# Substitutions in a nanobody against an Edwardsiella YhcH/YjgK/YiaL family protein

The surface covered by this nanobody lay across strands, loops and a short helical stretch of a YhcH/YjgK/YiaL family protein from Edwardsiella. It mixed leucines and a tyrosine with glutamates, threonines and a lysine, and it met all three of the binder's complementarity-determining regions (CDRs). The structures and binding effects described here, however plausible, were computed rather than measured.

Target sequence: MILGHLDDLTQRGDLPNPIRRALQRALEAGAAHLENGTHPIDGEQLYMNVMTLTPLGAEEKLGEIHRDYLDIQLVLQGEERIDFAMAGQARECQPYQQEGDYQLCAAMMQPQRLIMTPGMFAVFLPGEPHKPGCISRTSDPIRKVVVKLHRDCLKEEK

Starting nanobody: QWQLVESGGGLVQAGGSLRLSCTASGFDIRYYIMGWYRQTAGNEREWVAFITIRGRTNYADSVKGRFTISRDNAKNTVYLQMNSLKPEDTAVYYCATSPDHSLDHVSSVDYWGQGTPVTVSS

Modelled complex:
């Protein structure tokens, strides 16, 4: 898991170049202004989901794990709680759903909490359990972008 | 293969009632947020209601107090009880689900049913 802010996107030396470029390409494609929905950027290797959602109590949601894609979760408006845990810490998992590239899990051992505000982004690698869309302080709507980058794109550079 | 199959639609007089059903196959609704949308001709789909995995309900303002969403996990089925129906409720009603989002925005829906038409005559 990598946590950052758009203000430091170009300056960070610790952000892998494929991830930095993926987020930059999403912004250049108009992520902040596009209609809600799925928007391809580079075939099946890179796309983004632009969404507005009302957050739910964390107890009303399951955690999720991806296998083929990593998430770059960017908050544009509102405040989002994301619970997450280390790889291997998910429990009570349902079967993997290949079409959506997800596995739902009812519990996480030693969960951690992020409070996401506008301009913040969080990167969840394949195998890292996370539960986005949770209430932080209010149930006010959240506008966010989830950039999906195929894990094979990480192998292009160091 | 995942399916959501709606039933119970039809023609009803204003002030009447209908009960819609949505039966899922290929997955267990127990782990999913379930909801209803509706669509009138020439318009985008409009959110109606959703019910969470723990049974909390949420409604669009236009249907509060008239519509009730419920789930029966043992039957893998979600219901929409529609009372005090108005001509404005005329639409095709769609069952919807998402593993990880509230269903009050169309962009949050991962899977859709086929739709069941409802006509409310004046």
């Amino acid at each position: 898991m990598i946590l950052g802010h758009l203000d430091d996107l170009t300056q960070r030396g610790d952000l892998p170049n494929p991830i930095r470029r993926a987020l930059q390409r999403a912004l250049e494609a108009g992520a902040a202004h596009l209609e809600n929905g799925t928007h391809p950027i580079d075939g099946e290797q890179l796309y983004m989901n632009v969404m507005t959602l009302t957050p739910l109590g964390a107890e009303e949601k399951l955690g999720e794990i991806h296998r083929d894609y990593l998430d770059i979760q960017l908050v544009l408006q509102g405040e989002e709680r994301i619970d997450f845990a280390m790889a291997g810490q998910a429990r009570e998992c349902q079967p993997y759903q290949q079409e959506g590239d997800y596995q739902l899990c009812a519990a996480m051992m030693q969960p951690q909490r992020l409070i996401m505000t506008p301009g913040m982004f969080a990167v969840f690698l394949p195998g890292e359990p996370h539960k986005p869309g949770c209430i932080s302080r209010t149930s006010d709507p959240i506008r966010k972008v989830v950039v999906k980058l195929h894990r094979d794109c990480l192998k292009e550079e160091k | 293969q995942w399916q959501l199959v709606e039933s119970g639609g039809g023609l009803v007089q204003a002030g009447g009632s209908l009960r819609l059903s949505c039966t899922a196959s290929g997955f267990d609704i127990r782990y999913y947020i379930m909801g209803w949308y509706r669509q009138t001709a020439g318009n985008e789909r409009e959110w109606v209601a959703f019910i969470t995995i723990r049974g909390r309900t949420n409604y669009a303002d236009s249907v509060k107090g008239r519509f009730t969403i419920s789930r029966d996990n043992a039957k893998n089925t979600v219901y929409l009880q529609m009372n005090s129906l108005k001509p404005e409720d005329t639409a095709v009603y769609y069952c919807a689900t998402s593993p990880d989002h509230s269903l009050d925005h169309v962009s949050s829906v991962d899977y859709w049913g086929q739709g069941t038409p409802v006509t409310v005559s004046s």

Numbering is sequential along each chain and follows no antibody scheme. All substitutions were in the binder, and each variant was made from and compared with the baseline, the best design up to that point.

## Contacts across the three CDRs

The first variant combined p.Tyr31His, p.Thr52Tyr and p.His105Thr. In the binder, Tyr31 had rested on target Leu62 and Gln94, Thr52 had touched target Leu56 and hydrogen-bonded to target Glu60, and His105 had lain against target Thr52 and Leu53. The variant was predicted to bind far worse. It could not be placed reliably on the target, so no particular contact could be blamed.

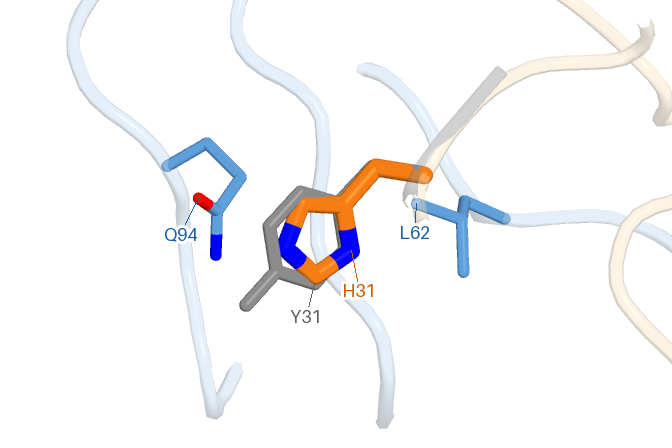
The p.Tyr31His substitution laid onto the baseline pose near target Leu62 and Gln94, with the old side chain gray, the new one orange and target residues blue. Only one of the repeated predictions is pictured each time, with dashes for its possible hydrogen bonds; the text follows the consensus of the predictions, so the two can differ.

The substitutions p.Ile53Leu, p.Arg54Lys and p.His105Arg altered the same histidine and two CDR2 residues. Ile53 had contacted target Glu60, Lys61 and Leu62, while Arg54 had hydrogen-bonded to target Glu59 and Glu60. Following these changes, the modelled complex was less stable. Leu53 of the binder reached only target Leu62, Lys54 only target Glu60, and Arg105 only target Thr52. Even conservative replacements apparently fitted this surface less closely.

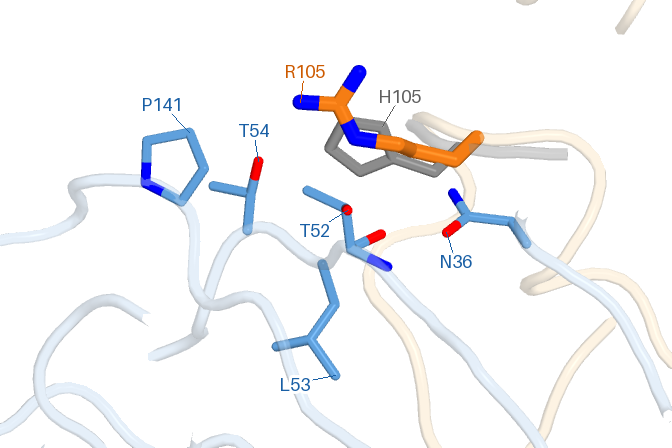
The p.His105Arg substitution near target Thr52, Leu53 and Thr54.

Within CDR3, p.Pro99Thr, p.Asp104Tyr and p.Ser107Gly came together. Pro99 had sat against target Tyr102 and Leu104, Asp104 had hydrogen-bonded to target Thr54, and Ser107 had touched target Asn36. Swapping in these residues left a weaker predicted binder. Thr99 kept only target Tyr102, Tyr104 met target Thr54 without a hydrogen bond, and Gly107 made no lasting contact. Several small losses probably added up.

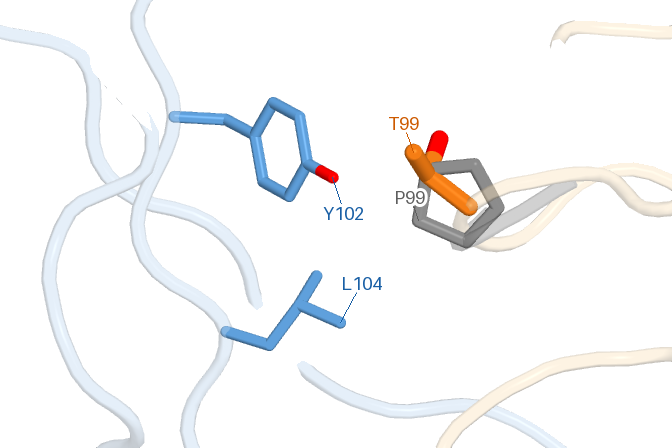
The p.Pro99Thr substitution beside target Tyr102 and Leu104.

Another variant carried p.Arg54Ser, p.Ser102Glu and p.His105Ser. Ser102 had hydrogen-bonded to the backbone of target Thr54 and touched target Leu56, while Arg54 and His105 made the contacts already described. Predicted binding was much worse, and no dependable bound arrangement emerged. Glutamate may have been too long for the serine's site, although the two shortened side chains could equally have been responsible.

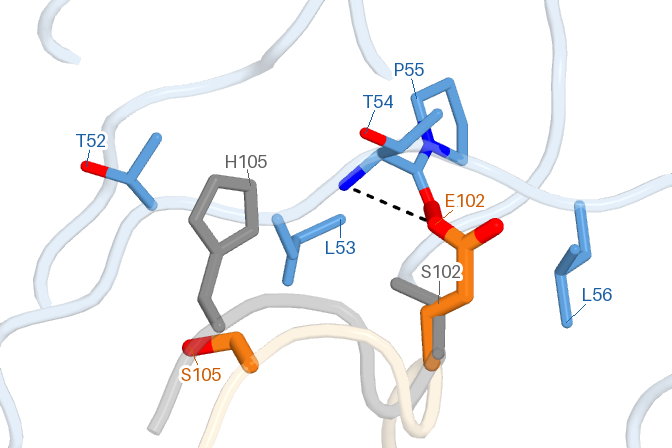
The p.Ser102Glu and p.His105Ser substitutions along target Thr52 to Leu56.

The set p.Tyr32Asp, p.Ser107Phe and p.Tyr111Val involved CDR1 and CDR3. Tyr32 had leaned on target Leu104 and Ser107 on target Asn36, whereas Tyr111 had only grazed target Glu99 and Tyr102. After these substitutions, the computed complex was far less stable and its geometry uncertain. A charge beside a leucine, or a bulky ring in a serine's place, could each have been costly.

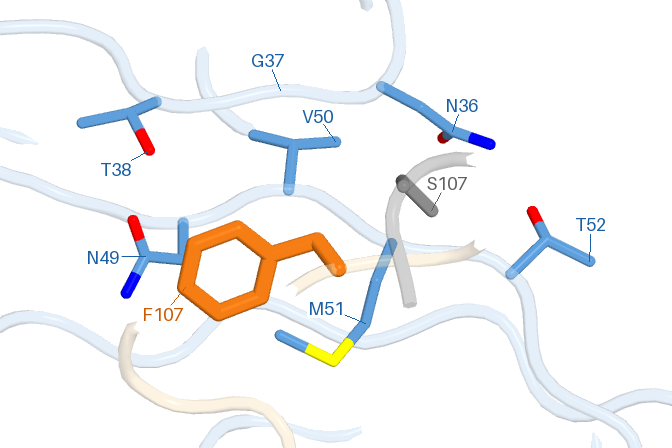
The p.Ser107Phe substitution near target Asn36, Met51 and Thr52.

Next, p.His105Thr was made alone, replacing the ring that lay against target Thr52 and Leu53. The exchange left a binder expected to be weaker. Thr105 merely brushed target Thr52, and binder Thr52 and Asp100 lost their packing against target Leu56 and Glu64, respectively. Threonine seemed unable to cover the same surface as histidine. The penalty was smaller than in the first variant, suggesting that at least one of the other substitutions there had also done harm.

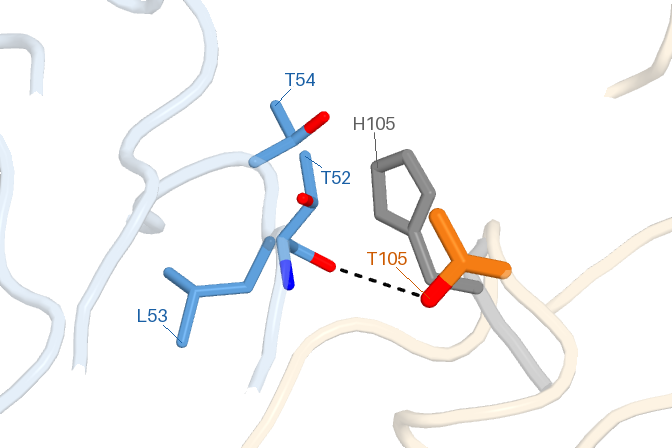
The p.His105Thr substitution beside target Thr52, Leu53 and Thr54.

## Around target Leu56 and Glu60

The pair p.Tyr32Leu and p.Thr52Asn changed the tyrosine on target Leu104 and the threonine that touched target Leu56 and hydrogen-bonded to target Glu60. For this variant, the prediction was far poorer binding. No trustworthy pose was obtained. Leucine remains hydrophobic and asparagine polar, so shape may have mattered at one or both positions.

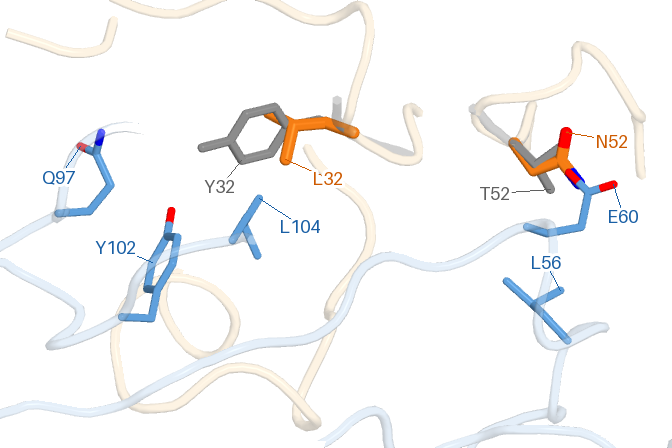
The p.Thr52Asn and p.Tyr32Leu substitutions laid onto the baseline pose, with target Leu56, Glu60 and Leu104.

Both residues replaced in p.Phe50Ile and p.Ser102Thr had contacted target Leu56, and the serine had also bonded to the backbone of target Thr54. With the pair in place, the complex was predicted to be much less stable. Its contacts could not be assigned with confidence. Both new side chains branch close to the backbone, which might have disturbed the fit around the leucine.

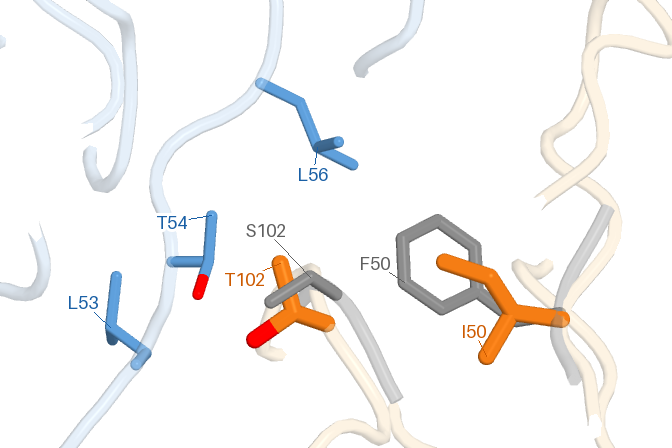
The p.Ser102Thr and p.Phe50Ile substitutions near target Leu53, Thr54 and Leu56.

The single substitution p.Ile53Ser shortened a side chain that had spanned target Glu60, Lys61 and Leu62. Introducing serine weakened predicted binding. Ser53 only skimmed target Glu60, binder Tyr31 parted from target Leu62, and binder Arg54 lost its backbone hydrogen bond to target Glu60. Together with the reduced contacts of leucine earlier, this suggested that both the bulk and the shape of isoleucine helped to seat CDR2.

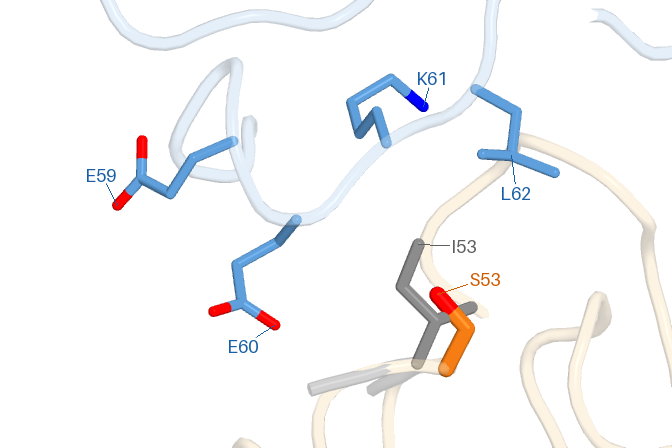
The p.Ile53Ser substitution beside target Glu60, Lys61 and Leu62.

## CDR3 beside target Leu53 and Thr54

In p.Asp104Lys, the aspartate that hydrogen-bonded to target Thr54 gave way to a longer residue of opposite charge. Following this substitution, the modelled complex was far less stable, with no well-defined pose. The earlier variant containing Tyr104 had also lacked the hydrogen bond yet suffered less, so the positive charge may have carried a cost of its own.

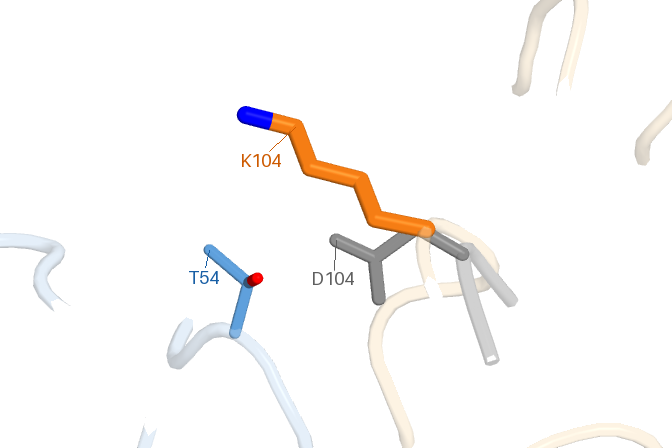
The p.Asp104Lys substitution beside target Thr54.

The substitution p.His101Ile replaced a residue in only marginal contact with target Met51, Leu53 and Lys61. Swapping in isoleucine left a far weaker binder in the prediction. Ile101 settled against target Lys61, while binder Arg56 lost its salt bridge to target Glu60. These modest changes did not readily explain so large an effect.

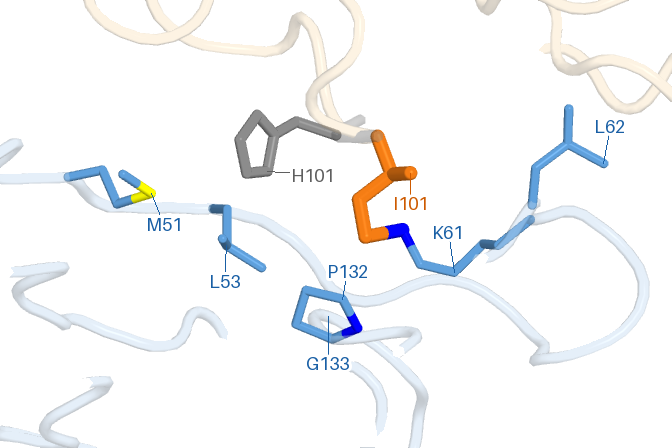
The p.His101Ile substitution among target Met51, Leu53, Lys61 and Pro132.

## Target Glu64, Tyr102 and the surrounding surface

The next variant joined p.Ile33Val, p.Arg56Thr and p.Pro99Arg. Ile33 had lightly touched target Leu56 and Glu60, Arg56 had formed a salt bridge with target Glu60, and Pro99 had rested on target Tyr102 and Leu104. This variant was predicted to bind better and became the baseline. Arg99 kept the proline's contacts and added a salt bridge to target Glu64, Thr56 hydrogen-bonded to target Glu60, and Val33 still grazed target Leu56. Binder Ser107 also gained a hydrogen bond to the backbone of target Thr52. Arginine, with a nonpolar stem and a charged tip, plausibly suited its mixed site, but its contribution was not isolated.

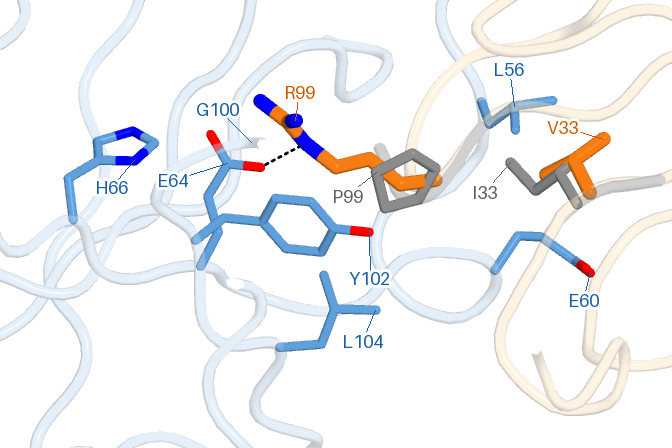
The p.Pro99Arg and p.Ile33Val substitutions with target Leu56, Glu64, Tyr102 and Leu104.

On this baseline came p.Tyr32Phe, p.Arg54Tyr and p.His105Asp. Tyr32 had hydrogen-bonded to target Tyr102 while touching target Leu104, Arg54 had contacted target Glu60, and His105 had covered target Thr52 and Leu53. After the substitutions, the computed complex was much less stable. Phe32 scarcely reached either partner and Asp105 kept only target Thr52, although Tyr54 lay against target Glu59 and Glu60. Losing the hydroxyl and the histidine ring may have outweighed the gains, which included a salt bridge from binder Asp100 to target Lys61.

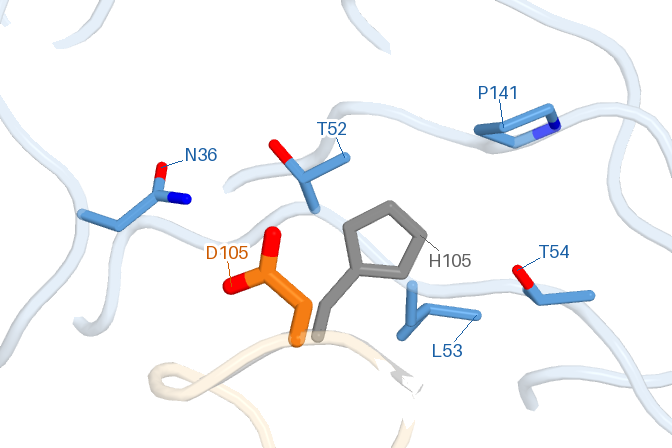
The p.His105Asp substitution near target Thr52, Leu53 and Thr54.

The combination p.Tyr31Phe, p.Tyr32Arg and p.Asp104Asn replaced residues that had hydrogen-bonded to target Gln94, Tyr102 and Thr54, respectively. These exchanges left a binder expected to be far weaker. Phe31 touched target Gln94 without bonding and lost target Leu62, Arg32 hardly met target Tyr102, and Asn104 kept its hydrogen bond. The contacts pointed toward CDR1, although removing the charge at binder position 104 may also have mattered.

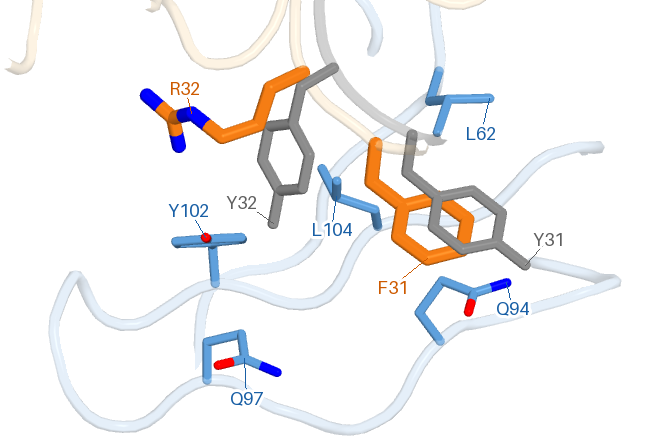
The p.Tyr31Phe and p.Tyr32Arg substitutions with target Leu62, Gln94, Tyr102 and Leu104.

The substitution p.Asp100Leu was made alone. Asp100 had hydrogen-bonded through its backbone to target Lys61, with its carboxylate near that of target Glu64. The variant was predicted to bind better and was carried forward as the baseline. Leu100 preserved the backbone bond and packed against target Glu64. The likely explanation was that a neutral side chain relieved repulsion between two acids and added close contact, without disturbing a bond made by the main chain.

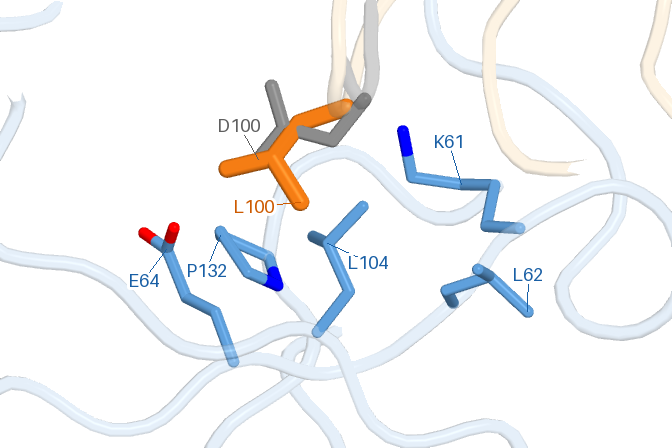
The p.Asp100Leu substitution among target Lys61, Glu64 and Pro132.

Then p.Tyr31Gln, p.Arg99Tyr and p.Ser107His were combined. Tyr31 had contacted target Leu62 and Gln94, Arg99 had paired with target Glu64, and Ser107 had touched target Asn36 and Met51 while bonding to the backbone of target Thr52. Following these changes, the predicted complex was far less stable and had no reliable geometry. Tyrosine could not have supplied the salt bridge, but that was only one possible cause.

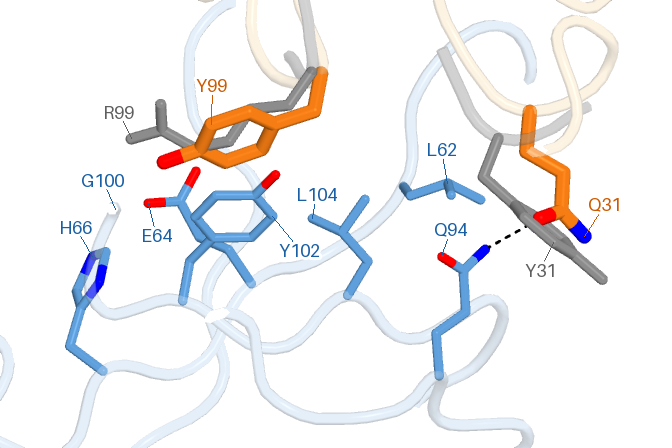
The p.Arg99Tyr and p.Tyr31Gln substitutions with target Leu62, Glu64, Gln94 and Tyr102.

## The target segment from Leu53 to Lys61

The pair p.Val33Ile and p.Gly55Asp restored the starting residue at one position and added an acid at another. Val33 had just brushed target Leu56, and Gly55 had made no steady contact. Swapping in the pair gave a stronger predicted binder, which became the baseline. Ile33 lightly touched target Leu56, Glu60 and Lys61, while Asp55 had no consistent partner. Binder Ile53 gained a backbone-to-backbone hydrogen bond with target Glu60, and binder Thr52 lost contact with target Leu56. The benefit may have come indirectly from a shift in CDR2, and neither substitution could be credited alone.

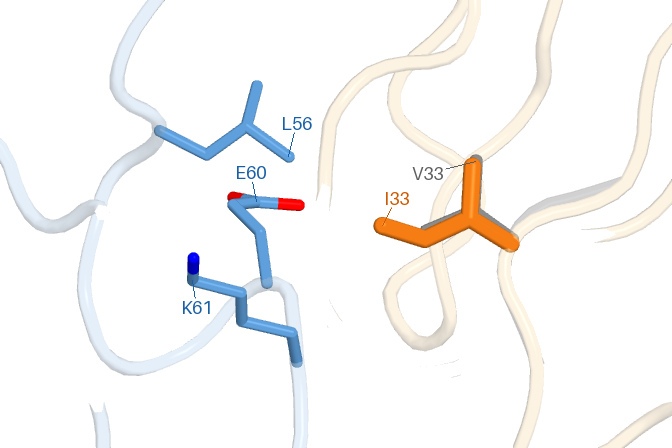
The p.Val33Ile substitution near target Leu56, Glu60 and Lys61.

A further variant carried p.Tyr31Phe, p.His101Phe and p.Ser102Arg. Tyr31 had rested on target Leu62 and Gln94 and His101 on target Leu53 and Pro132, while Ser102 had bonded to the backbone of target Thr54. Binding was predicted to be far worse. Phe31 kept both partners, Phe101 additionally reached target Met51 and Gly133, and Arg102 lay along target Thr54, Pro55 and Leu56 without the hydrogen bond. Broader contact apparently did not compensate for the polar groups that were replaced.

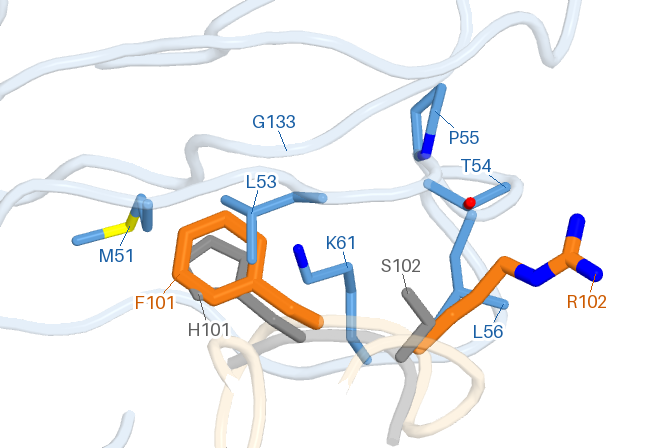
The p.His101Phe and p.Ser102Arg substitutions with target Met51, Leu53, Thr54 and Leu56.

## The whole interface

The best design was the baseline produced by p.Val33Ile and p.Gly55Asp. It differed from the start by p.Gly55Asp, p.Arg56Thr, p.Pro99Arg and p.Asp100Leu, since position 33 had returned to isoleucine. It was predicted to bind far better than the starting nanobody, and its interface was modelled with confidence.

Final nanobody: QWQLVESGGGLVQAGGSLRLSCTASGFDIRYYIMGWYRQTAGNEREWVAFITIRDTTNYADSVKGRFTISRDNAKNTVYLQMNSLKPEDTAVYYCATSRLHSLDHVSSVDYWGQGTPVTVSS

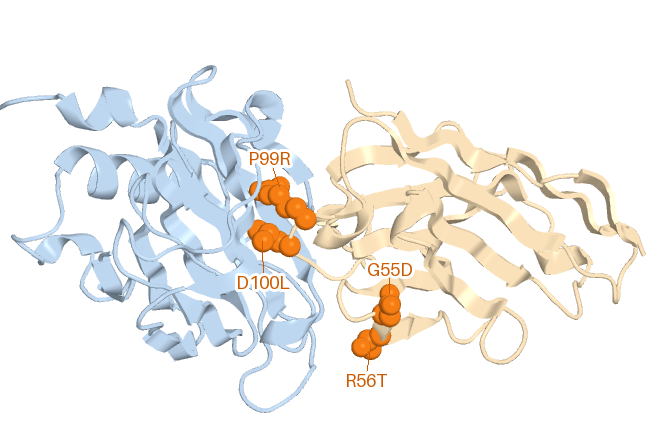
The whole final complex, with the target pale blue, the binder pale orange and side chains that differ from the start as orange spheres.

The predictions favored a CDR3 that complemented target Glu64, with a long, positive side chain at binder position 99 and a nonpolar one at 100. Further along that loop, they favored histidines at 101 and 105 against target Leu53, small serines at 102 and 107 that bonded to the target backbone, and aspartate at 104 facing target Thr54. In CDR1, tyrosines at 31 and 32 covered target Leu62 and Leu104. In CDR2, Phe50 covered target Leu56, while Ile53 and the threonines at 52 and 56 gathered around target Glu60.

The firmest evidence came from single substitutions, which argued against an acid at binder position 100, lysine at 104, isoleucine at 101, and smaller polar residues at 53 or 105. The combined variants suggested, less certainly, that a design should avoid enlarging the CDR3 serines at 102 and 107 or replacing the CDR1 tyrosines.